Client: The target is a four-helix bundle protein from Bacteroidota, with this sequence: MYIFSFEKLEVWQNARMFILDIYKLTSKFPSNELFGIASQIKRSASSIATNIAEGTSRNTSKDKAHFLTISYSSAMETLNHLIISKDLNYVSETDYVASREKIEKICNQINNLKKYYLSQQ

The starting minibinder is: SEDDEELREEIEDLFPLMAETDDFDKLEDLKEELLDAMKKLGVTENNDPFGRSVAKYVIEAYKLFEQ

Predicted starting complex, target first:
Amino acid sequence: MYIFSFEKLEVWQNARMFILDIYKLTSKFPSNELFGIASQIKRSASSIATNIAEGTSRNTSKDKAHFLTISYSSAMETLNHLIISKDLNYVSETDYVASREKIEKICNQINNLKKYYLSQQ
Amino acid sequence: SEDDEELREEIEDLFPLMAETDDFDKLEDLKEELLDAMKKLGVTENNDPFGRSVAKYVIEAYKLFEQ
Repeated sequence: MYIFSFEKLEVWQNARMFILDIYKLTSKFPSNELFGIASQIKRSASSIATNIAEGTSRNTSKDKAHFLTISYSSAMETLNHLIISKDLNYVSETDYVASREKIEKICNQINNLKKYYLSQQ
Repeated sequence: SEDDEELREEIEDLFPLMAETDDFDKLEDLKEELLDAMKKLGVTENNDPFGRSVAKYVIEAYKLFEQ
């Protein structure tokens, strides 16, 4: 079976696993948040991986870096929702710290990959 | 040769992987994989422009890691 380039990126693999973690976390949210913050955080978390994958299909390093910028922005949106979810007591302190650390790692890897693509110019 | 072209592509595919990792042991493993592919290709920085290009990319990857 052919493996596409984005599937090999550690940052994409980490973002994929993080989406699963977010789905597990949000499954415990009150049902009145199904179309509220639970939906919003799942969407923004999914966008992290989607934009990494889309960037690998672009022809120029500048375009690749652009999609990594969008992915980083999605990570910031996800962190915002995570903080609010913690403030609302939907997420335990332990789960919040663990999820926040995963966002930080993903963001660091996005930054390093973006710097690499920008140095290609 | 098609075998050579495939090896060059394998080597080039390692560069973004080396750039993005925050794990030094993984960076070292990727470098070793890259050097093994270079050996199969018969290319070094001293005998081929591609070898010099690869050396440049490896240096850049370690710079990004140490930032």

Consultant: Every structure and binding outcome here is a prediction from a modeled interface, not a measurement.

Client: In the binder's first helix, Phe15 rests against target Tyr116. What does Phe15Arg do?

Consultant: It is predicted to destabilize the complex, so the starting design remains the reference, our best so far. The variant has no reliable placement on the target. A flexible, charged arginine probably substitutes poorly for one aromatic ring lying against another.

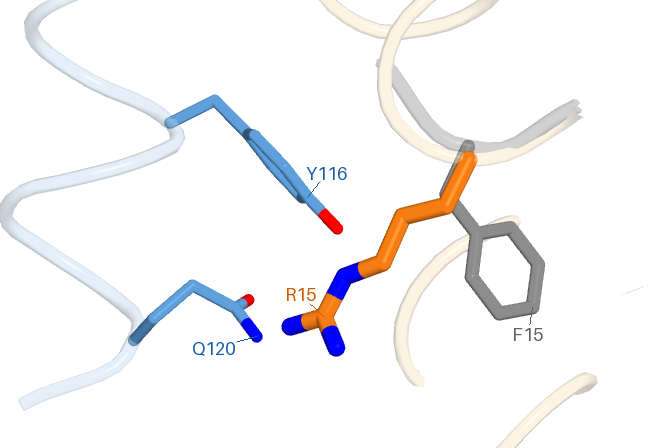
Phe15Arg near target Tyr116 and Gln120, with the old side chain in gray, the new one in orange and target residues in blue. Dashes in these pictures mark polar contacts in a single prediction; the text goes by what most predictions agree on, which may be fewer bonds.

Client: Glu20, in the same binder helix, touches target Leu9, Glu10 and Leu113 and hydrogen-bonds to the backbone of Glu10 and Val11, despite sharing Glu10's charge. How does Glu20Phe fare?

Consultant: Computed binding goes down, and the new contacts are uncertain. Phenylalanine removes the charge repulsion, but its ring cannot make those hydrogen bonds, which likely matter more.

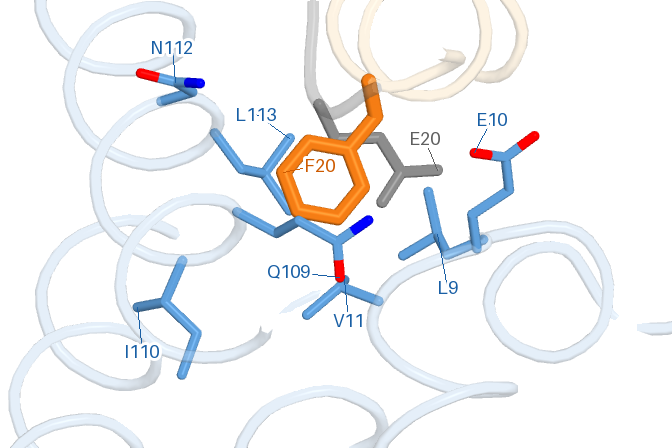
Glu20Phe among target residues including Leu9, Glu10, Val11 and Leu113.

Client: Next door, in a binder loop, Thr21 hydrogen-bonds to target Glu10. What about Thr21Ser?

Consultant: Predicted binding is about unchanged, and the reference stays. Serine gives up that bond and only grazes target Asn112, while binder Glu20 loses contact with target Leu113. Neither lost interaction seems essential.

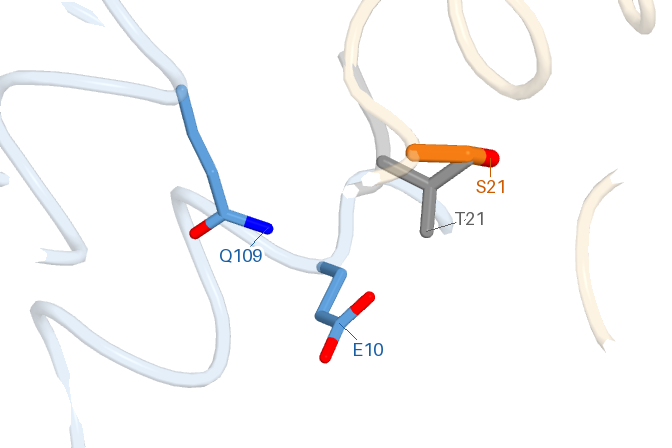
Thr21Ser with target Glu10 and Gln109.

Client: Pro16, in the binder's first helix, lightly brushes target Leu9, Leu113, Tyr116 and Tyr117. What happens with Pro16Trp?

Consultant: This variant is predicted to bind more weakly, with no dependable bound arrangement. The space among those target side chains may accommodate a compact proline but not tryptophan's double ring.

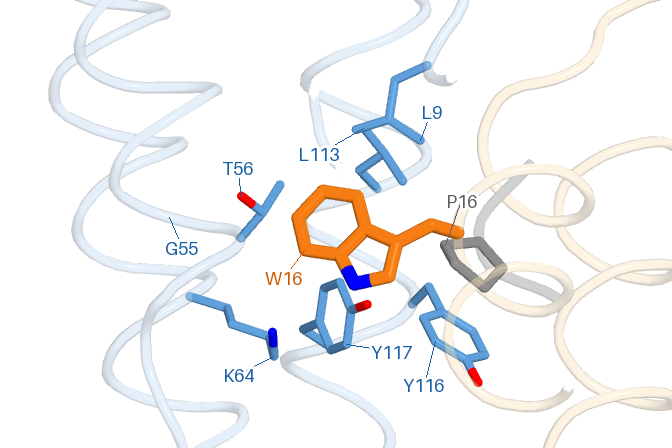
Pro16Trp with target residues including Leu9, Leu113, Tyr116 and Tyr117.

Client: One turn along, binder Ala19 sits against target Tyr116. How does Ala19Asn compare?

Consultant: Predicted binding is reduced, and where the variant would sit is unclear. Alanine's methyl group plausibly lets the helix lie close to the tyrosine ring, whereas asparagine needs more room and partners for its polar amide.

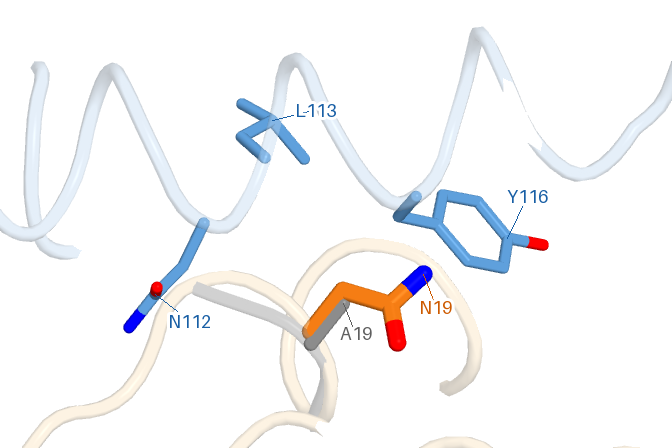
Ala19Asn with target Asn112, Leu113 and Tyr116.

Client: In the binder's third helix, Tyr57 leans on target Gln120 and hydrogen-bonds to it. What does Tyr57Lys give?

Consultant: It is predicted to stabilize the complex, and this variant becomes the reference. Lysine keeps a hydrogen bond to Gln120 without the ring's packing, and binder Pro16 gains contact with target Tyr117. A slimmer, flexible donor may let the binder settle more comfortably.

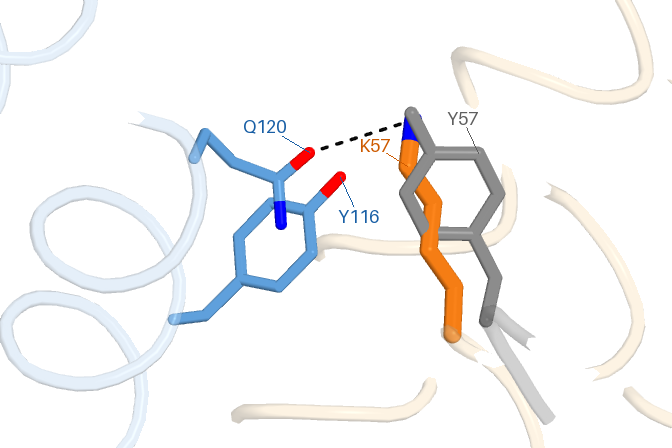
Tyr57Lys with target Tyr116 and Gln120.

Client: Binder Asp22, in the loop, forms a salt bridge with target Lys105 and lies near the like-charged target Glu10. And Asp22Trp?

Consultant: Computed binding goes down relative to the new reference, and the model cannot place the variant with confidence. Tryptophan cannot form the salt bridge, and its bulky, largely nonpolar ring probably suits this polar patch poorly.

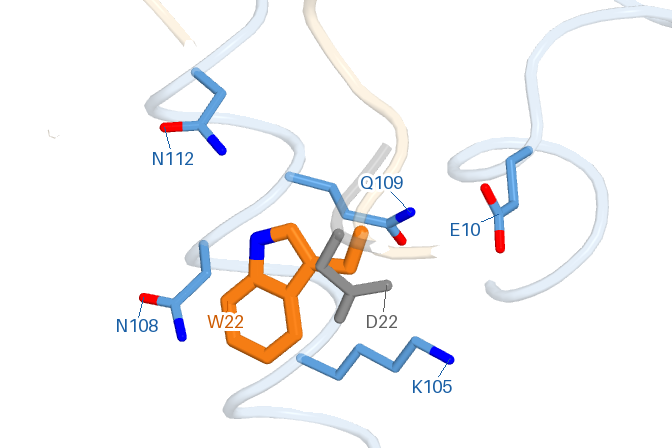
Asp22Trp with target Glu10, Lys105, Asn108, Gln109 and Asn112.

Client: Back at binder Phe15, which lies against target Tyr116, what does Phe15Val do?

Consultant: It is predicted to bind more weakly, with no trustworthy contacts to inspect. Valine is hydrophobic but short, and its branching is less favorable in a helix. Together with the arginine result, this suggests that the position benefits from a broad aromatic surface.

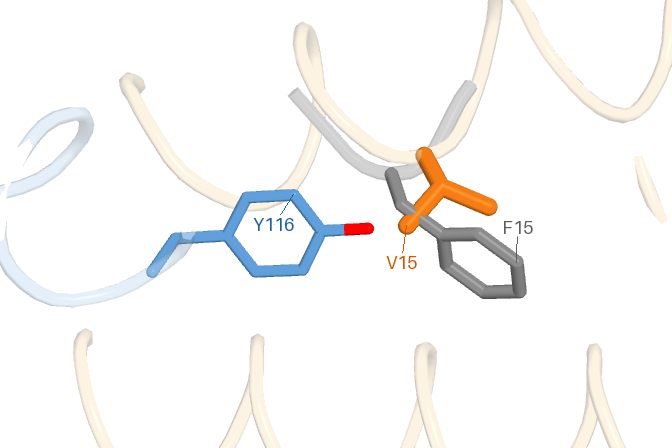
Phe15Val beside target Tyr116.

Client: Leu64, in the binder's third helix, touches target Lys115 in the current reference. What about Leu64Gln?

Consultant: Predicted binding stays about level, so leucine is kept. Glutamine hydrogen-bonds to target Asn112, and binder Lys57 meets target Tyr116. However, binder Pro16 leaves target Tyr117, and binder Asp23 approaches the like charge of target Glu10. The gains and losses may cancel.

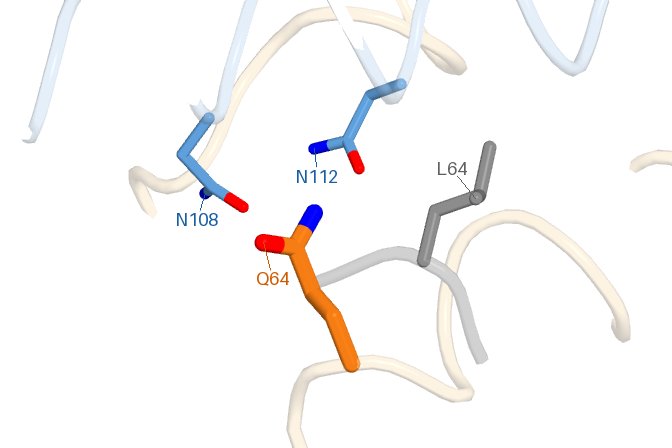
Leu64Gln with target Asn108 and Asn112.

Client: Leu17, in the binder's first helix, lies along target Lys8. How does Leu17Met fare?

Consultant: Computed binding goes up sharply, and Met17 joins Lys57 in the reference. Methionine still touches Lys8, while binder Asp13 now nestles against target Ser5 and Lys8 and hydrogen-bonds to Ser5. Target Glu10 loses its hydrogen bond to binder Thr21, but also its unfavorable closeness to binder Asp22. Binder Pro16 parts from target Tyr117. The unbranched methionine may allow the helix to seat better, with the benefit arising through its neighbors.

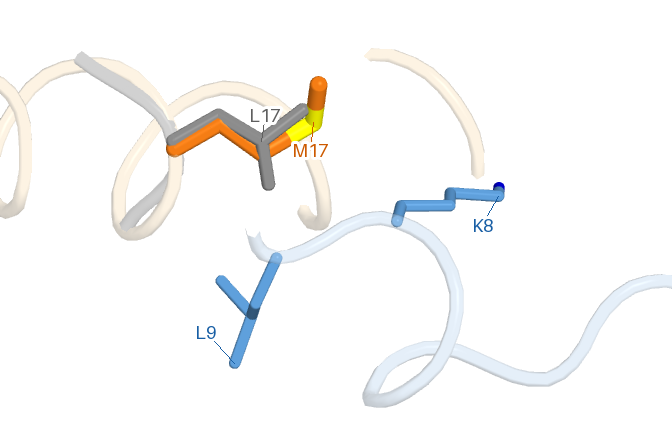
Leu17Met with target Lys8 and Leu9.

Client: Glu60, in the binder's third helix, only skims target Gln120. What happens with Glu60Gln?

Consultant: Predicted binding is essentially unchanged, so the replacement is not kept. Glutamine makes similarly faint contact with target Ser119. The charge probably matters little at this edge of the interface.

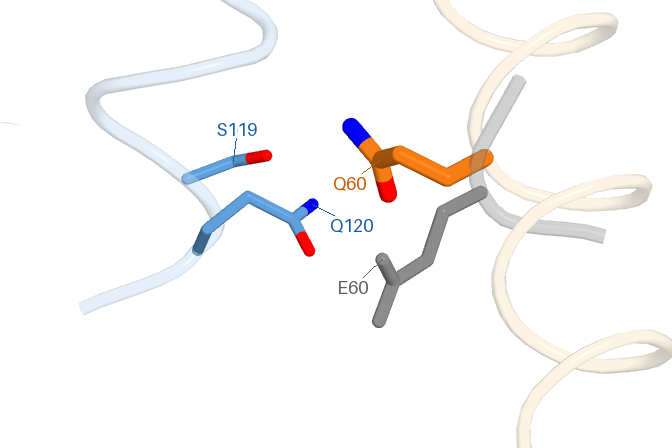
Glu60Gln with target Ser119 and Gln120.

Client: Binder Ala19 still rests on target Tyr116. What does Ala19Arg do?

Consultant: It is predicted to destabilize the complex greatly, and no convincing bound structure emerges. Arginine can stack on aromatic rings, but it needs space to do so. Both it and asparagine are larger and more polar than alanine, which points to a tight, nonpolar fit here.

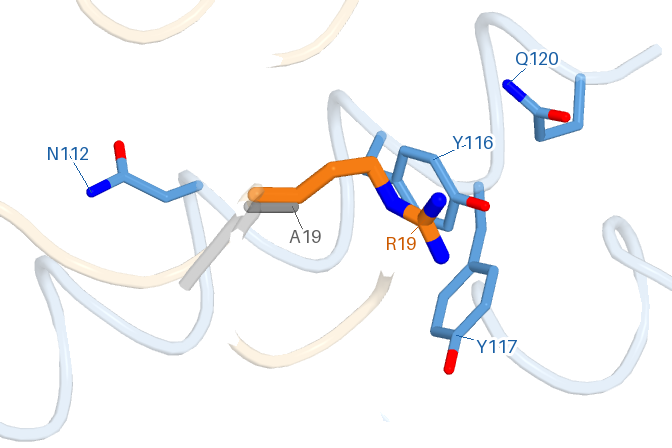
Ala19Arg with target Asn112, Tyr116, Tyr117 and Gln120.

Client: Asp13, in the binder's first helix, fits against target Ser5 and Lys8, with a hydrogen bond to the former and a salt bridge to the latter. How about Asp13Glu?

Consultant: Predicted binding is reduced. Glutamate retains only the salt bridge. Binder Pro16 also loses contact with target Leu9, and the backbone of binder Glu20 loses a hydrogen bond to target Asn112. Binder Thr21 and Gln67 gain hydrogen bonds to target Glu10 and Lys115, respectively, but binder Asp22 is again near Glu10's negative charge. The extra methylene seems to shift the binder, so length likely matters even when charge is preserved.

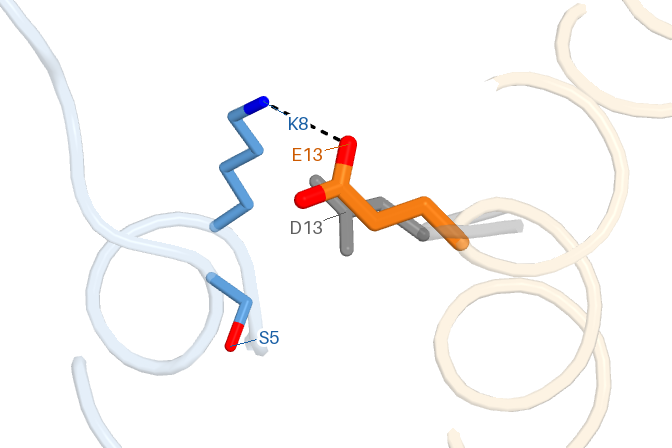
Asp13Glu with target Ser5 and Lys8.

Client: Ala61, in the binder's third helix, has no consistent contact with the target. What does Ala61Ile give?

Consultant: This variant is predicted to bind far more tightly and becomes the reference. Isoleucine reaches target Tyr116, and binder Glu60 settles against target Ser119. Binder Asp22 trades its salt bridge with target Lys105 for a hydrogen bond to target Asn112. The larger hydrophobic side chain probably fills a gap beside the tyrosine and buries more of its ring.

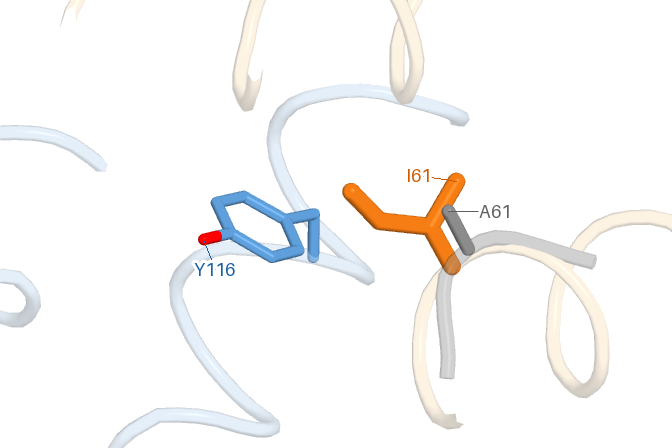
Ala61Ile beside target Tyr116.

Client: With binder Glu60 now against target Ser119, how does Glu60Gln compare?

Consultant: Computed binding hardly moves, and glutamate stays. Glutamine touches Ser119 too, suggesting that this contact depends on the shape the two side chains share more than on charge.

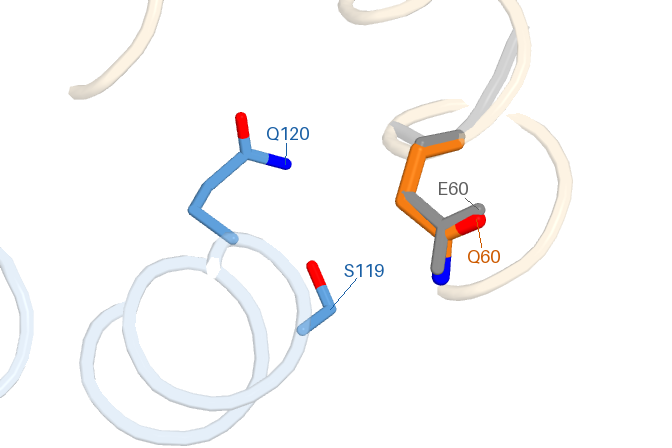
Glu60Gln near target Ser119 and Gln120.

Client: Binder Leu64 now lies against target Tyr116. What happens with Leu64His?

Consultant: Computed binding goes down, so the reference stands. Histidine contacts target Lys115 instead, likely leaving the tyrosine less well covered. Glutamine is tolerated here in an earlier reference, where leucine touches Lys115, so the cost of a polar residue may depend on its shape and on which contact it displaces.

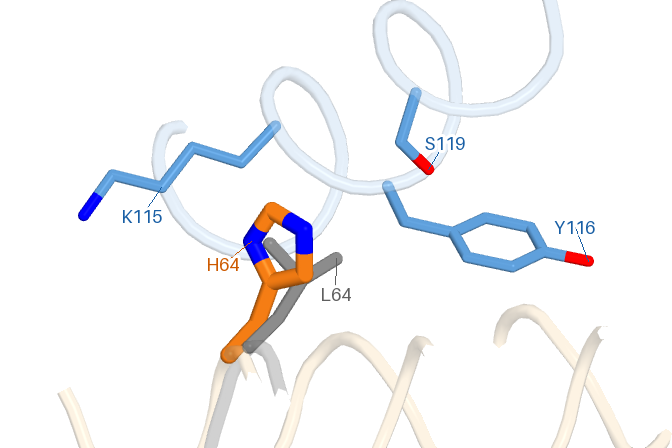
Leu64His with target Lys115, Tyr116 and Ser119.

Client: Which design ranks best overall?

Consultant: The one carrying Leu17Met, Tyr57Lys and Ala61Ile. It is predicted to bind far more tightly than the start, with a confidently modeled interface. Its sequence is: SEDDEELREEIEDLFPMMAETDDFDKLEDLKEELLDAMKKLGVTENNDPFGRSVAKKVIEIYKLFEQ

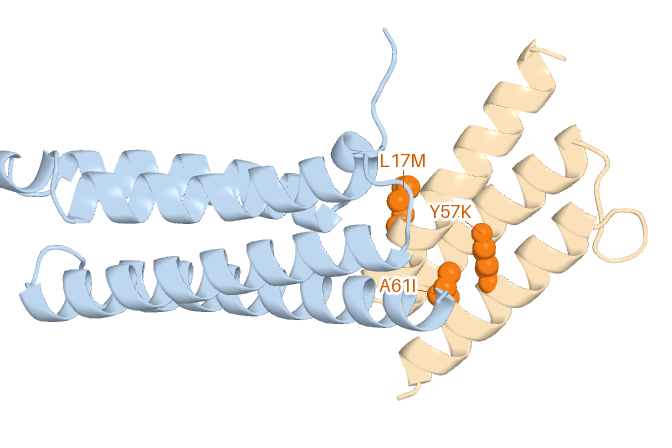
The whole final complex, with the target in pale blue, the binder in pale orange and the side chains that differ from the start as orange spheres.

Client: What does this target want from a binder?

Consultant: The predictions favor a nonpolar enclosure around target Tyr116, formed by binder Phe15, Ala19, Ile61 and Leu64. Size appears specific to each position: an aromatic ring at 15, a very small side chain at 19, and larger aliphatic ones at 61 and 64.

A second patch runs from target Ser5 to Val11. There the predictions favor a short acid at binder position 13 for target Ser5 and Lys8, compact proline at 16 against target Leu9, and flexible methionine at 17 along Lys8. Binder Glu20 hydrogen-bonds to the backbone of target Glu10 and Val11. Binder Lys26 forms a salt bridge with that Glu10, though no variant tests its importance.

Elsewhere on the binder, Asp22 supplies hydrogen bonds to target Asn108 and Asn112. Lysine is favored over tyrosine at 57, although it is not among the final design's main contacts, while serine at 21 and glutamine at 60 make little difference. The predictions argue against bulky aromatics at 16, 20 and 22, a longer acid at 13, and replacements that crowd or uncover target Tyr116, above all arginine at binder position 19.